Substitutions in an antibody Fv modelled against Cas2

The target was the CRISPR-associated endoribonuclease Cas2 from unclassified Spirochaetota.

Target sequence: MNTWLILYDIRNNKRLRRIAKLMERYGVRVQKSVFEIMCSEKTLEKIRYKSKAILEEEDSLIIIRLCAKCWQKKIQHGVKTDGIGEYKQYIVL

Starting Fv, numbered sequentially along each chain: VH: EVKLVESGGGLVKPGGSLKLSCAASGFSLSKFDPSWVRQTPEKRLEWVATIFARNRDTYSLDSVKGRFTFFRDNARNTLYLQMSSLRSEDTAMYFCSRLNGGNTMDYWGQGTLVTVSS VL: DVLMTQTPLSLPVGLGDQASISCRSSQSLDDDDDENVLEWYLQKPGQSPKLLIYKVSNRLSGVPDRFSGSGSGTDFTLKISRVEAEDLGVYYCFQNHDPPPTFGGGTKLEIK

Predicted complex (target, then binder):
């Protein structure tokens, strides 16, 4: 069980919506194109498979493994959007 | 016409190795994400791997990881599957297939038979 | 992994009869944007599988309109309104919604 940060820059609106919906199934949106996902490496492999089926050569997707202490020490400015707590309930171990 | 032809199947002992080929014609393999699918003697179909053109990456069954290596030769328009440490449960007809833009397998080869037996 | 269960395993029919094949998934395949939820393949004797239906209900070009797919959630159905001799073979459902992609166990359509 690990914490993953997923960041993306998708150059097409249809593909952007598809990537966002995929990430919403597994994690919590923390910025417009940034998701926090708590899952096993096997589950992350599934997410990568589905993502690669959507992405085109001009798109960018970055996955960063975070330690729990690193994530607890993050500094945030501003307010989060509503609905974030509901999405955490979709992360299944 | 779009066509996929598998070859390289045969009889091999457990622990052995075998290299399969899938020759494509009528389309450029460099622009598609092919897959390997196998059919057991019991007629069960099992997806084995997808080889992504855009990211040059492979997603495969856990049971074949470390034993099967997948690669493509775009100059020869051919997909390869190098199998090693073969087991009896790898006995199957091996198909290659083409994924269209919707990730559906719209074209399949005829298959090549791999038999792993003592 | 998503388990795909097909029923019946064997379906004897008379020519001209209606046939109905069921496919049940171990988890929901529903998604608002799921472009490749459920597919149906036919493998005729001595041939490789061929795609019939994609996205639950869309017929591939050249597939007769006597084939229809339906369903949602965990329950999917392929219907053949008037079975012809060329329809005989083994039908497989297939999901590519939750990797790894998986097939059903197959339904053999045969003449009684």
């Amino acid at each position: 069980m690990n914490t993953w940060l997923i960041l993306y820059d998708i150059r097409n609106n249809k593909r952007l919506r598809r990537i966002a919906k995929l990430m919403e199934r597994y994690g919590v949106r923390v910025q417009k194109s940034v998701f926090e996902i708590m899952c096993s490496e096997k589950t992350l492999e599934k997410i990568r498979y589905k993502s690669k089926a959507i992405l085109e050569e001009e798109d960018s997707l970055i996955i960063i493994r975070l330690c729990a202490k690193c994530w607890q020490k993050k500094i945030q400015h501003g307010v989060k959007t509503d609905g974030i707590g509901e999405y955490k309930q979709y992360i299944v171990l | 016409e779009v066509k996929l032809v598998e070859s390289g199947g045969g009889l091999v002992k457990p622990g052995g190795s075998l290299k399969l080929s899938c020759a494509a014609s009528g389309f450029s393999l460099s622009k598609f994400d092919p897959s390997w699918v196998r059919q057991t003697p019991e007629k069960r179909l099992e997806w084995v791997a997808t080889i992504f053109a855009r990211n040059r990456d492979t997603y495969s069954l856990d049971s074949v990881k470390g034993r099967f290596t997948f690669f493509r030769d775009n100059a020869r328009n051919t997909l390869y599957l190098q199998m090693s440490s073969l087991r009896s449960e790898d006995t199957a007809m091996y198909f290659c297939s083409r994924l269209n833009g919707g990730n559906t397998m719209d074209y399949w080869g005829q298959g090549t038979l791999v038999t792993v037996s003592s | 992994d998503v388990l795909m269960t097909q029923t019946p395993l064997s379906l004897p029919v008379g020519l001209g009869d209606q046939a109905s094949i069921s496919c049940r998934s171990s988890q929901s395949l529903d998604d608002d944007d799921d472009e490749n939820v459920l597919e149906w393949y036919l493998q005729k004797p001595g041939q490789s599988p061929k795609l019939l239906i994609y996205k639950v209900s869309n017929r591939l070009s050249g597939v007769p309109d006597r084939f229809s797919g339906s369903g949602s959630g965990t329950d999917f159905t392929l219907k053949i309104s008037r079975v012809e001799a060329e329809d005989l073979g083994v039908y497989y459902c297939f999901q590519n919604h939750d990797p790894p992609p998986t097939f059903g166990g197959g339904t053999k359509l045969e003449i009684k």

All structures and binding effects were computed, and none was measured.

1. Heavy Asn55 was changed to Asp (CDR-H2) and light Asp32 to Phe (CDR-L1) in the starting design, whose contacts could not be reliably modelled. The pair was predicted to improve binding and became the incumbent. Heavy Asp55 formed a salt bridge with target Lys52, and light Phe32 rested against target Lys21. Charge pairing and nonpolar contact with lysine's long side chain probably helped settle the complex.

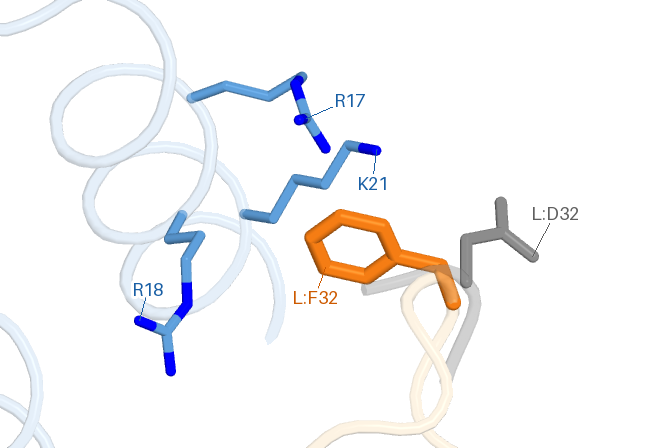
Light Asp32 to Phe near target Arg17, Arg18 and Lys21, with the old side chain gray, the new one orange and target residues blue. These views use one predicted model apiece and draw its polar contacts as dashes; the text follows the consensus of the predictions, so the two can differ.

2. Light Asp33 to Gly removed a salt bridge with target Arg17. In CDR-L3, light Pro99 to Ile replaced a residue touching target Lys46, Tyr49 and Lys50, and Pro101 to Asn one that grazed Tyr49. The calculation favored the set, which was carried forward. Ile99 lay against target Glu45, Lys46 and Tyr49, while Asn101 hydrogen-bonded to Tyr49, a contact proline's side chain cannot make. A closer fit along this helix may have contributed.

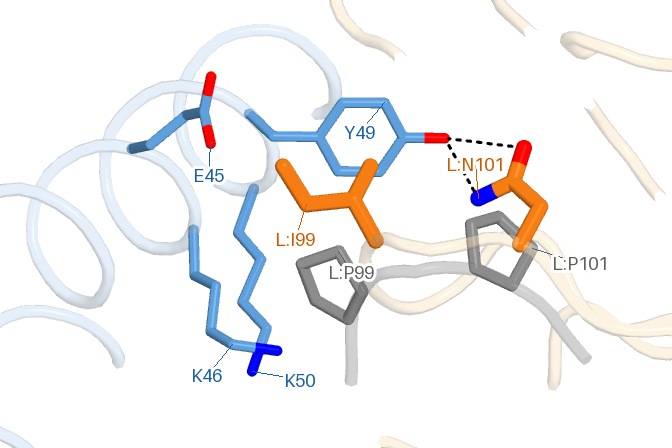
Light Pro99 to Ile and Pro101 to Asn beside target Glu45, Lys46, Tyr49 and Lys50.

3. Heavy Tyr59 to Met and light Ile99 to Ala altered residues that both contacted target Glu45 and Tyr49. This was expected to reduce affinity greatly, and the incumbent stayed. No dependable complex emerged, perhaps because nonpolar cover around target Tyr49 had shrunk.

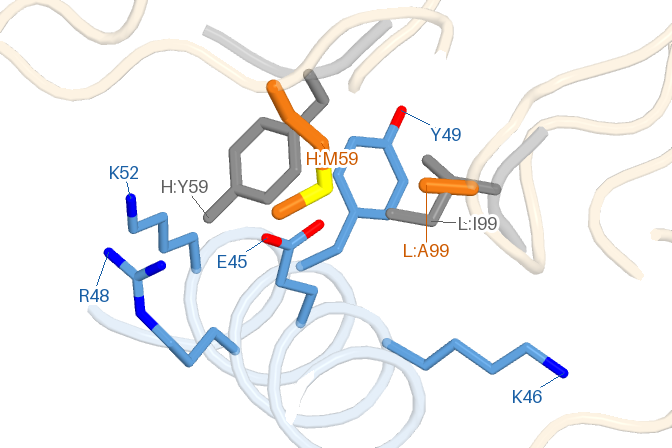
Heavy Tyr59 to Met and light Ile99 to Ala near target Glu45, Tyr49 and Lys52.

4. Heavy Phe52, which leaned on target Tyr49 and Lys52, became Met. Light Ile99, beside target Lys46 and Tyr49, became Arg, and light Pro100, without a stable contact, became Thr. The calculation strongly disfavored the set, and it was dropped. The binding arrangement was uncertain, but arginine plausibly suited this lysine-rich helix poorly.

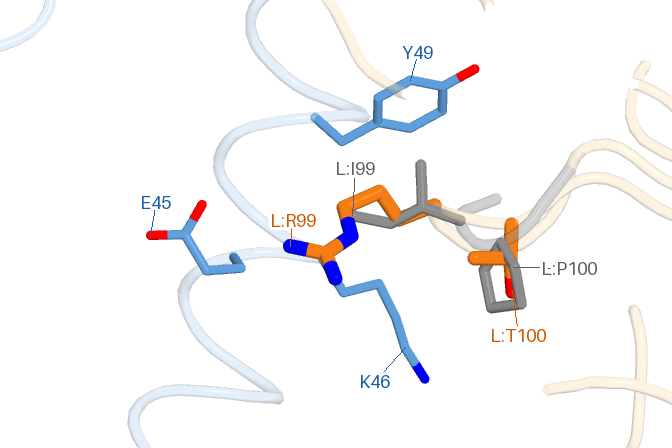
Light Ile99 to Arg and Pro100 to Thr near target Glu45, Lys46 and Tyr49.

5. The substitutions were heavy Arg54 to Gly, heavy Tyr59 to Trp and light Asp34 to Gln. The old residues touched, respectively, target Glu57, the patch around Tyr49, and Lys14 and Arg18. Binding was predicted to be severely impaired, so none was kept. Without a reliable model, lost contacts could not be distinguished from crowding by tryptophan.

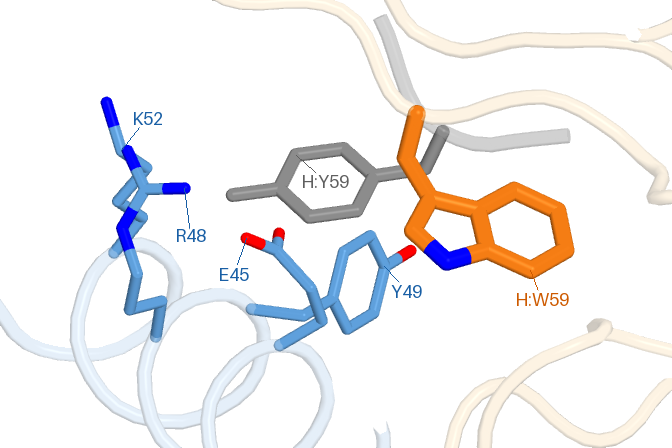
Heavy Tyr59 to Trp among target Glu45, Arg48, Tyr49 and Lys52.

6. Light Asp31, salt-bridged to target Arg18, became Asn, and light Phe32, against target Lys21, Leu22, Arg25 and Lys50, became Glu. Light Val56 to Ala involved no persistent contact. Predicted affinity was essentially unchanged, and the incumbent remained. Asn31 hydrogen-bonded to target Arg18, while Glu32 paired with Arg25 and bonded to the Leu22 backbone, possibly compensating for the lost ring.

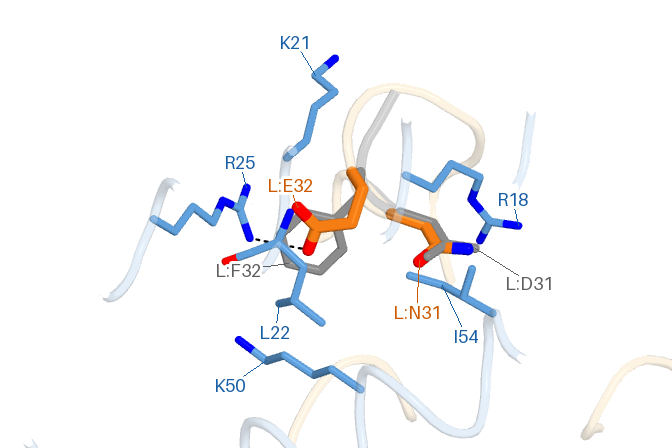
Light Phe32 to Glu and Asp31 to Asn near target Arg18, Leu22 and Arg25.

7. Light Asp31 to Gln and Asn101 to Gln lengthened the partners of target Arg18 and Tyr49, respectively. The pair was disfavored by the calculation and discarded. Gln31 only brushed target Arg25. Gln101 kept its bond, but light Asn96 and Ile99 lost backbone hydrogen bonds to target Tyr49 and Lys46, suggesting that longer side chains disturbed the fit.

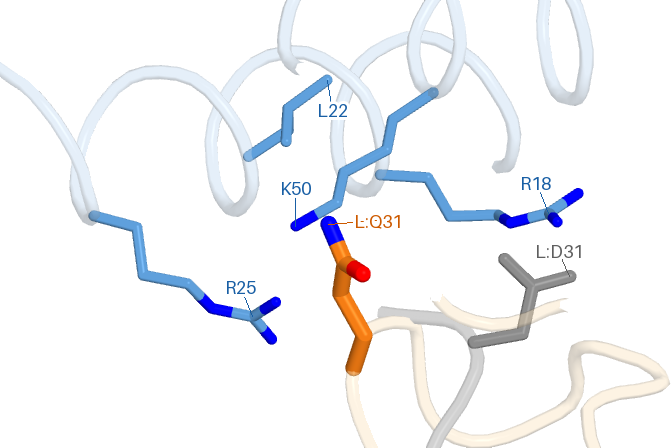
Light Asp31 to Gln near target Arg18 and Arg25.

8. Light Asp31, paired with target Arg18, was changed to Asn, and light Asn96, which had a backbone hydrogen bond with target Tyr49, to Thr. The combination was expected to enhance affinity and became the incumbent. Thr96 preserved that bond. Asn31 and light Phe32 both hydrogen-bonded with target Arg18, and light Asp30 gained a salt bridge to target Arg25. CDR-L1 may have seated better, although Asn31 had brought no net gain in trial 6.

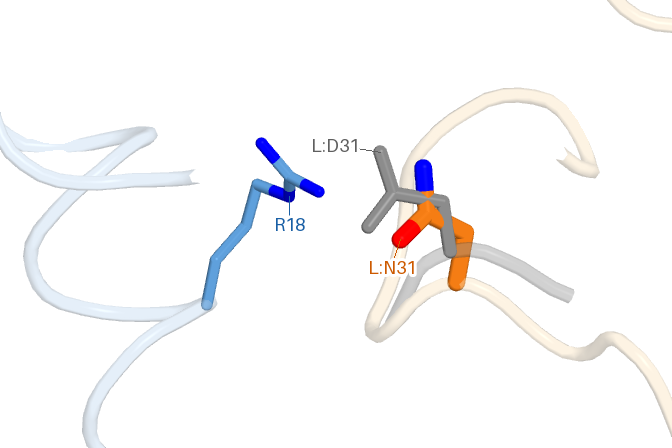
Light Asp31 to Asn beside target Arg18.

9. Heavy Phe52 to Tyr modified a contact with target Tyr49 and Lys52. Light Asp34 to Glu and Asp98 to Leu replaced residues salt-bridged to target Lys14 and Arg18, and to Lys46 and Lys50, respectively. A large loss of affinity was predicted, and the set was rejected. Tyr52 no longer lay against target Tyr49, while Glu34 and Leu98 made only glancing contacts. New hydrogen bonds elsewhere apparently could not replace the lost charge pairs.

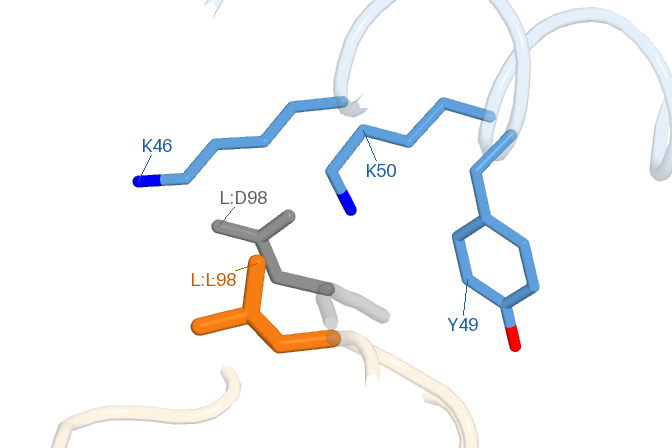
Light Asp98 to Leu near target Lys46, Tyr49 and Lys50.

10. Heavy Tyr59 to Gln removed a ring from target Glu45, Tyr49 and Lys52. Light Phe32 to Trp enlarged the ring beside target Arg18 and Leu22, and light Gly33 to Asp altered a marginal contact. The calculation heavily disfavored this variant, leaving the incumbent in place. Asp33 paired with target Arg18, but light Asn31 and Trp32 lacked the earlier hydrogen bonds to it. Gln59 lost target Lys52, so both chains may have contributed.

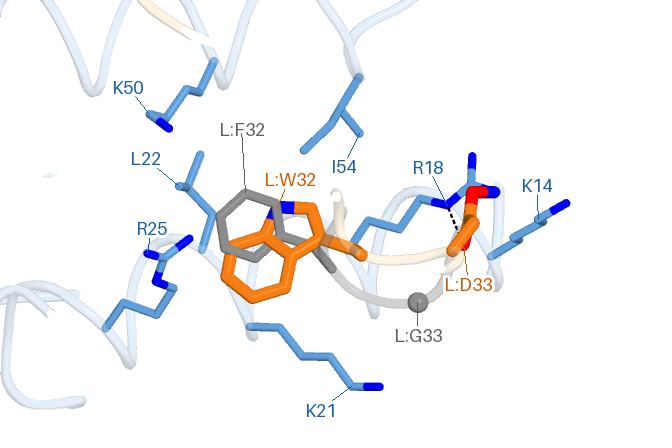
Light Phe32 to Trp and Gly33 to Asp near target Arg18, Lys21, Leu22 and Arg25.

11. Light Gly33, which skimmed target Lys14 and Lys21, became Thr, and light Asp98, bridging target Lys46 and Lys50, became Ala. The pair was predicted to impair binding sharply and was not retained. No trustworthy complex resulted. Loss of the carboxylate was a plausible cause, though threonine might also have constrained CDR-L1.

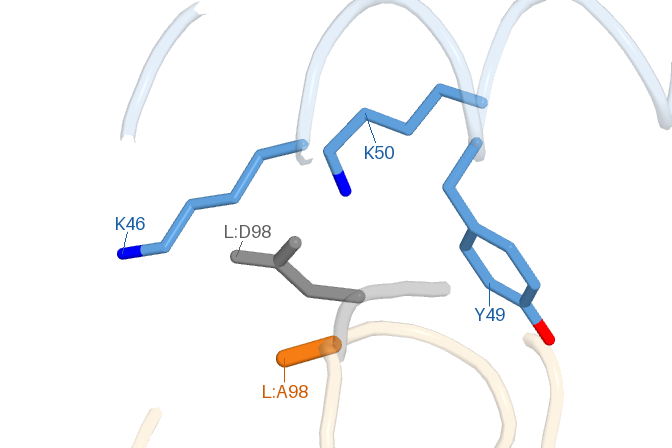
Light Asp98 to Ala near target Lys46, Tyr49 and Lys50.

12. Light Phe32 to Asp, Asp34 to Gly and His97 to Asp replaced, respectively, the ring beside target Leu22, the partner of target Lys14 and Arg18, and a loose neighbor of target Lys50. The calculation showed no clear preference, so the incumbent stood. Gly34 made no lasting contact. Asp32 and Asp97 took over salt bridges to target Arg25 and Lys50 from light Asp30 and Asp98, suggesting an exchange of partners with little benefit.

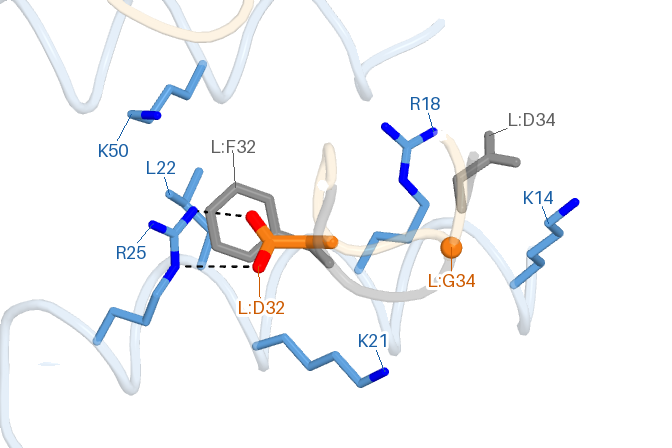
Light Phe32 to Asp and Asp34 to Gly near target Lys14, Arg18 and Arg25.

13. Light Asn31 to Asp and Asp34 to Trp changed partners of target Arg18, while light Thr96 to Phe changed one of target Tyr49. These were expected to reduce affinity and were abandoned. Phe96 kept the backbone bond, Asp31 turned to target Arg25, and Trp34 lay against target Lys50, Ala53 and Ile54. Light Phe32 lost target Arg18 and Lys50, so the bulky tryptophan may have displaced the loop.

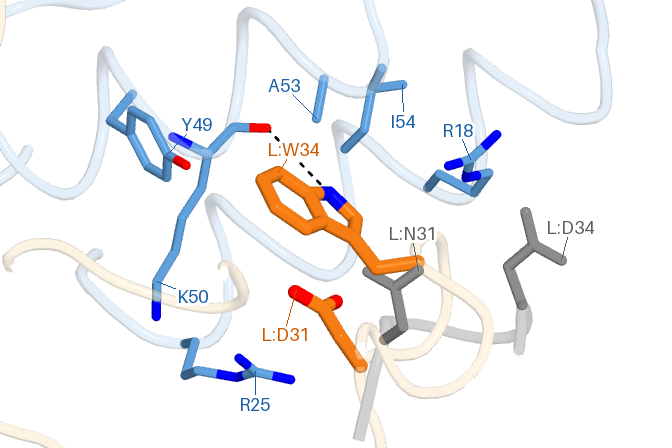
Light Asp34 to Trp and Asn31 to Asp near target Arg18, Arg25, Lys50 and Ile54, with the old binder overlaid on the new pose.

14. Light Val56, with no regular target contact, again became Ala, and light His97, loosely touching target Arg25, Tyr49 and Lys50, became Tyr. Expected affinity stayed about level, and neither substitution was adopted. Tyr97 hydrogen-bonded to target Arg25, but light Asp30 and Asn31 lost their bonds to target Arg25 and Arg18, perhaps cancelling the gain.

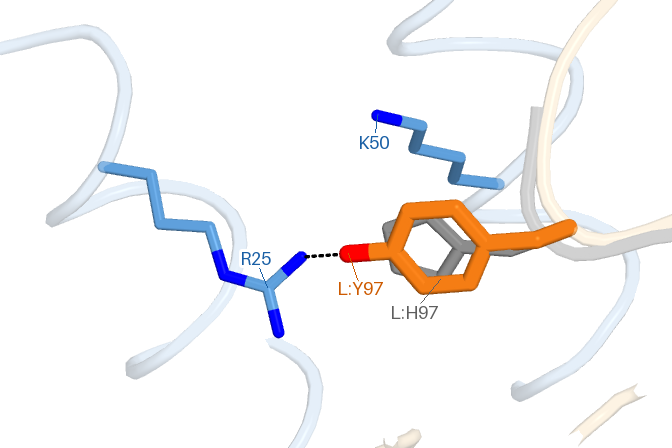
Light His97 to Tyr beside target Arg25 and Lys50.

15. Heavy Asp57 to Arg reversed a charge paired with target Arg48 and Lys52, and light Phe32 to Tyr added a hydroxyl to the ring beside target Leu22 and Lys50. Binding was predicted to be impaired, and the incumbent was retained. Arg57 paired with target Glu45 but sat near Arg48, while heavy Asp55 and Tyr59 lost target Lys52, consistent with charge repulsion. Tyr32 also lost the backbone bond with target Arg18.

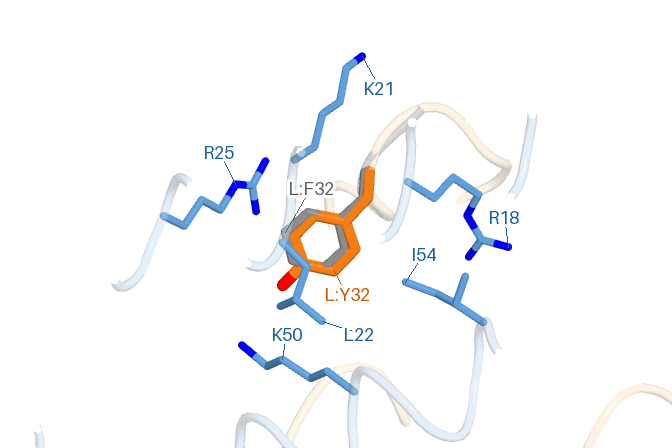
Light Phe32 to Tyr among target Arg18, Lys21, Leu22 and Arg25.

16. Light Phe32 to Tyr, at the same site, accompanied light Asp98 to Gly, which removed the salt bridges with target Lys46 and Lys50. The calculation disfavored the pair, which went no further. Tyr32 kept the ring contacts but not the backbone bond, Gly98 merely grazed target Tyr49, and light Ile99 lost its hydrogen bond with target Lys46. Weaker anchoring of CDR-L3 was a likely contributor.

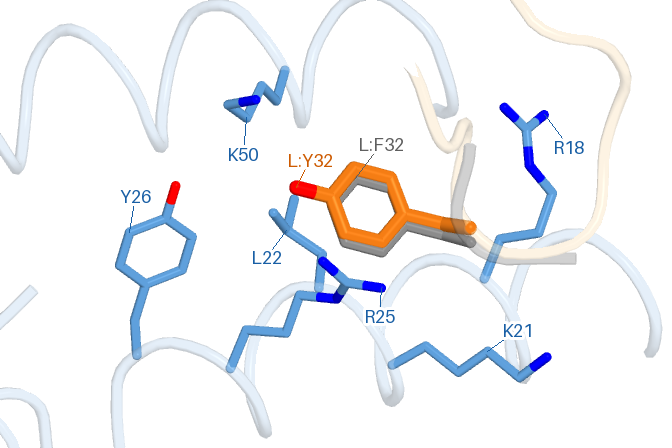
Light Phe32 to Tyr near target Leu22, Arg25, Tyr26 and Lys50.

17. Heavy Ser28 to Asp changed a CDR-H1 residue without a sustained contact. Light Asp34 to Gly removed salt bridges with target Lys14 and Arg18, and light His97 to Tyr replaced a loose neighbor of target Arg25 and Lys50. The set was predicted to improve binding and became the incumbent. Tyr97 hydrogen-bonded to target Arg25 and lay along Lys50, while Gly34 hardly reached target Arg18 and Asp28 stayed clear. Since Tyr97 and Gly34 had each appeared in neutral trials, the contacts did not fully explain the gain.

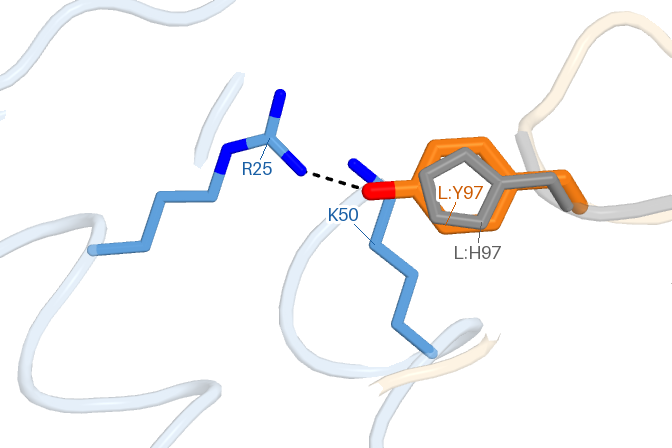
Light His97 to Tyr near target Arg25 and Lys50.

The trial 17 design was the best overall, with a confidently modelled interface and far better predicted binding than the start.

Final Fv: VH: EVKLVESGGGLVKPGGSLKLSCAASGFDLSKFDPSWVRQTPEKRLEWVATIFARDRDTYSLDSVKGRFTFFRDNARNTLYLQMSSLRSEDTAMYFCSRLNGGNTMDYWGQGTLVTVSS VL: DVLMTQTPLSLPVGLGDQASISCRSSQSLDNFGGENVLEWYLQKPGQSPKLLIYKVSNRLSGVPDRFSGSGSGTDFTLKISRVEAEDLGVYYCFQTYDIPNTFGGGTKLEIK

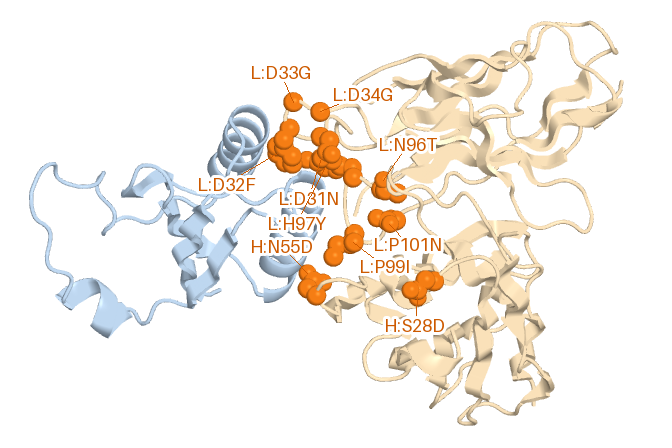
The final complex, with the target pale blue, the binder pale orange and side chains differing from the start as orange spheres.

The predictions favored short acidic side chains facing the target's basic helix: heavy Asp55 and Asp57 at target Lys52, Asp57 also at Arg48, and light Asp98 at Lys46 and Lys50. Around target Tyr49, they favored aromatic heavy Phe52 and Tyr59, nonpolar light Ile99, and hydrogen bonds with light Thr96 and Asn101. On the other helix, light Asn31 and Phe32 engaged target Arg18, Phe32 covered Leu22, and light Tyr97 reached Arg25. Acids at light 32 were tolerated, and glycine suited light 33 and 34, so not every salt bridge was needed.

Disfavored designs replaced heavy Phe52 or Tyr59 or light Asp98 or Ile99, put arginine at heavy 57, or enlarged light residues 31 to 34. Because substitutions were always combined, these preferences remained inferences about individual positions.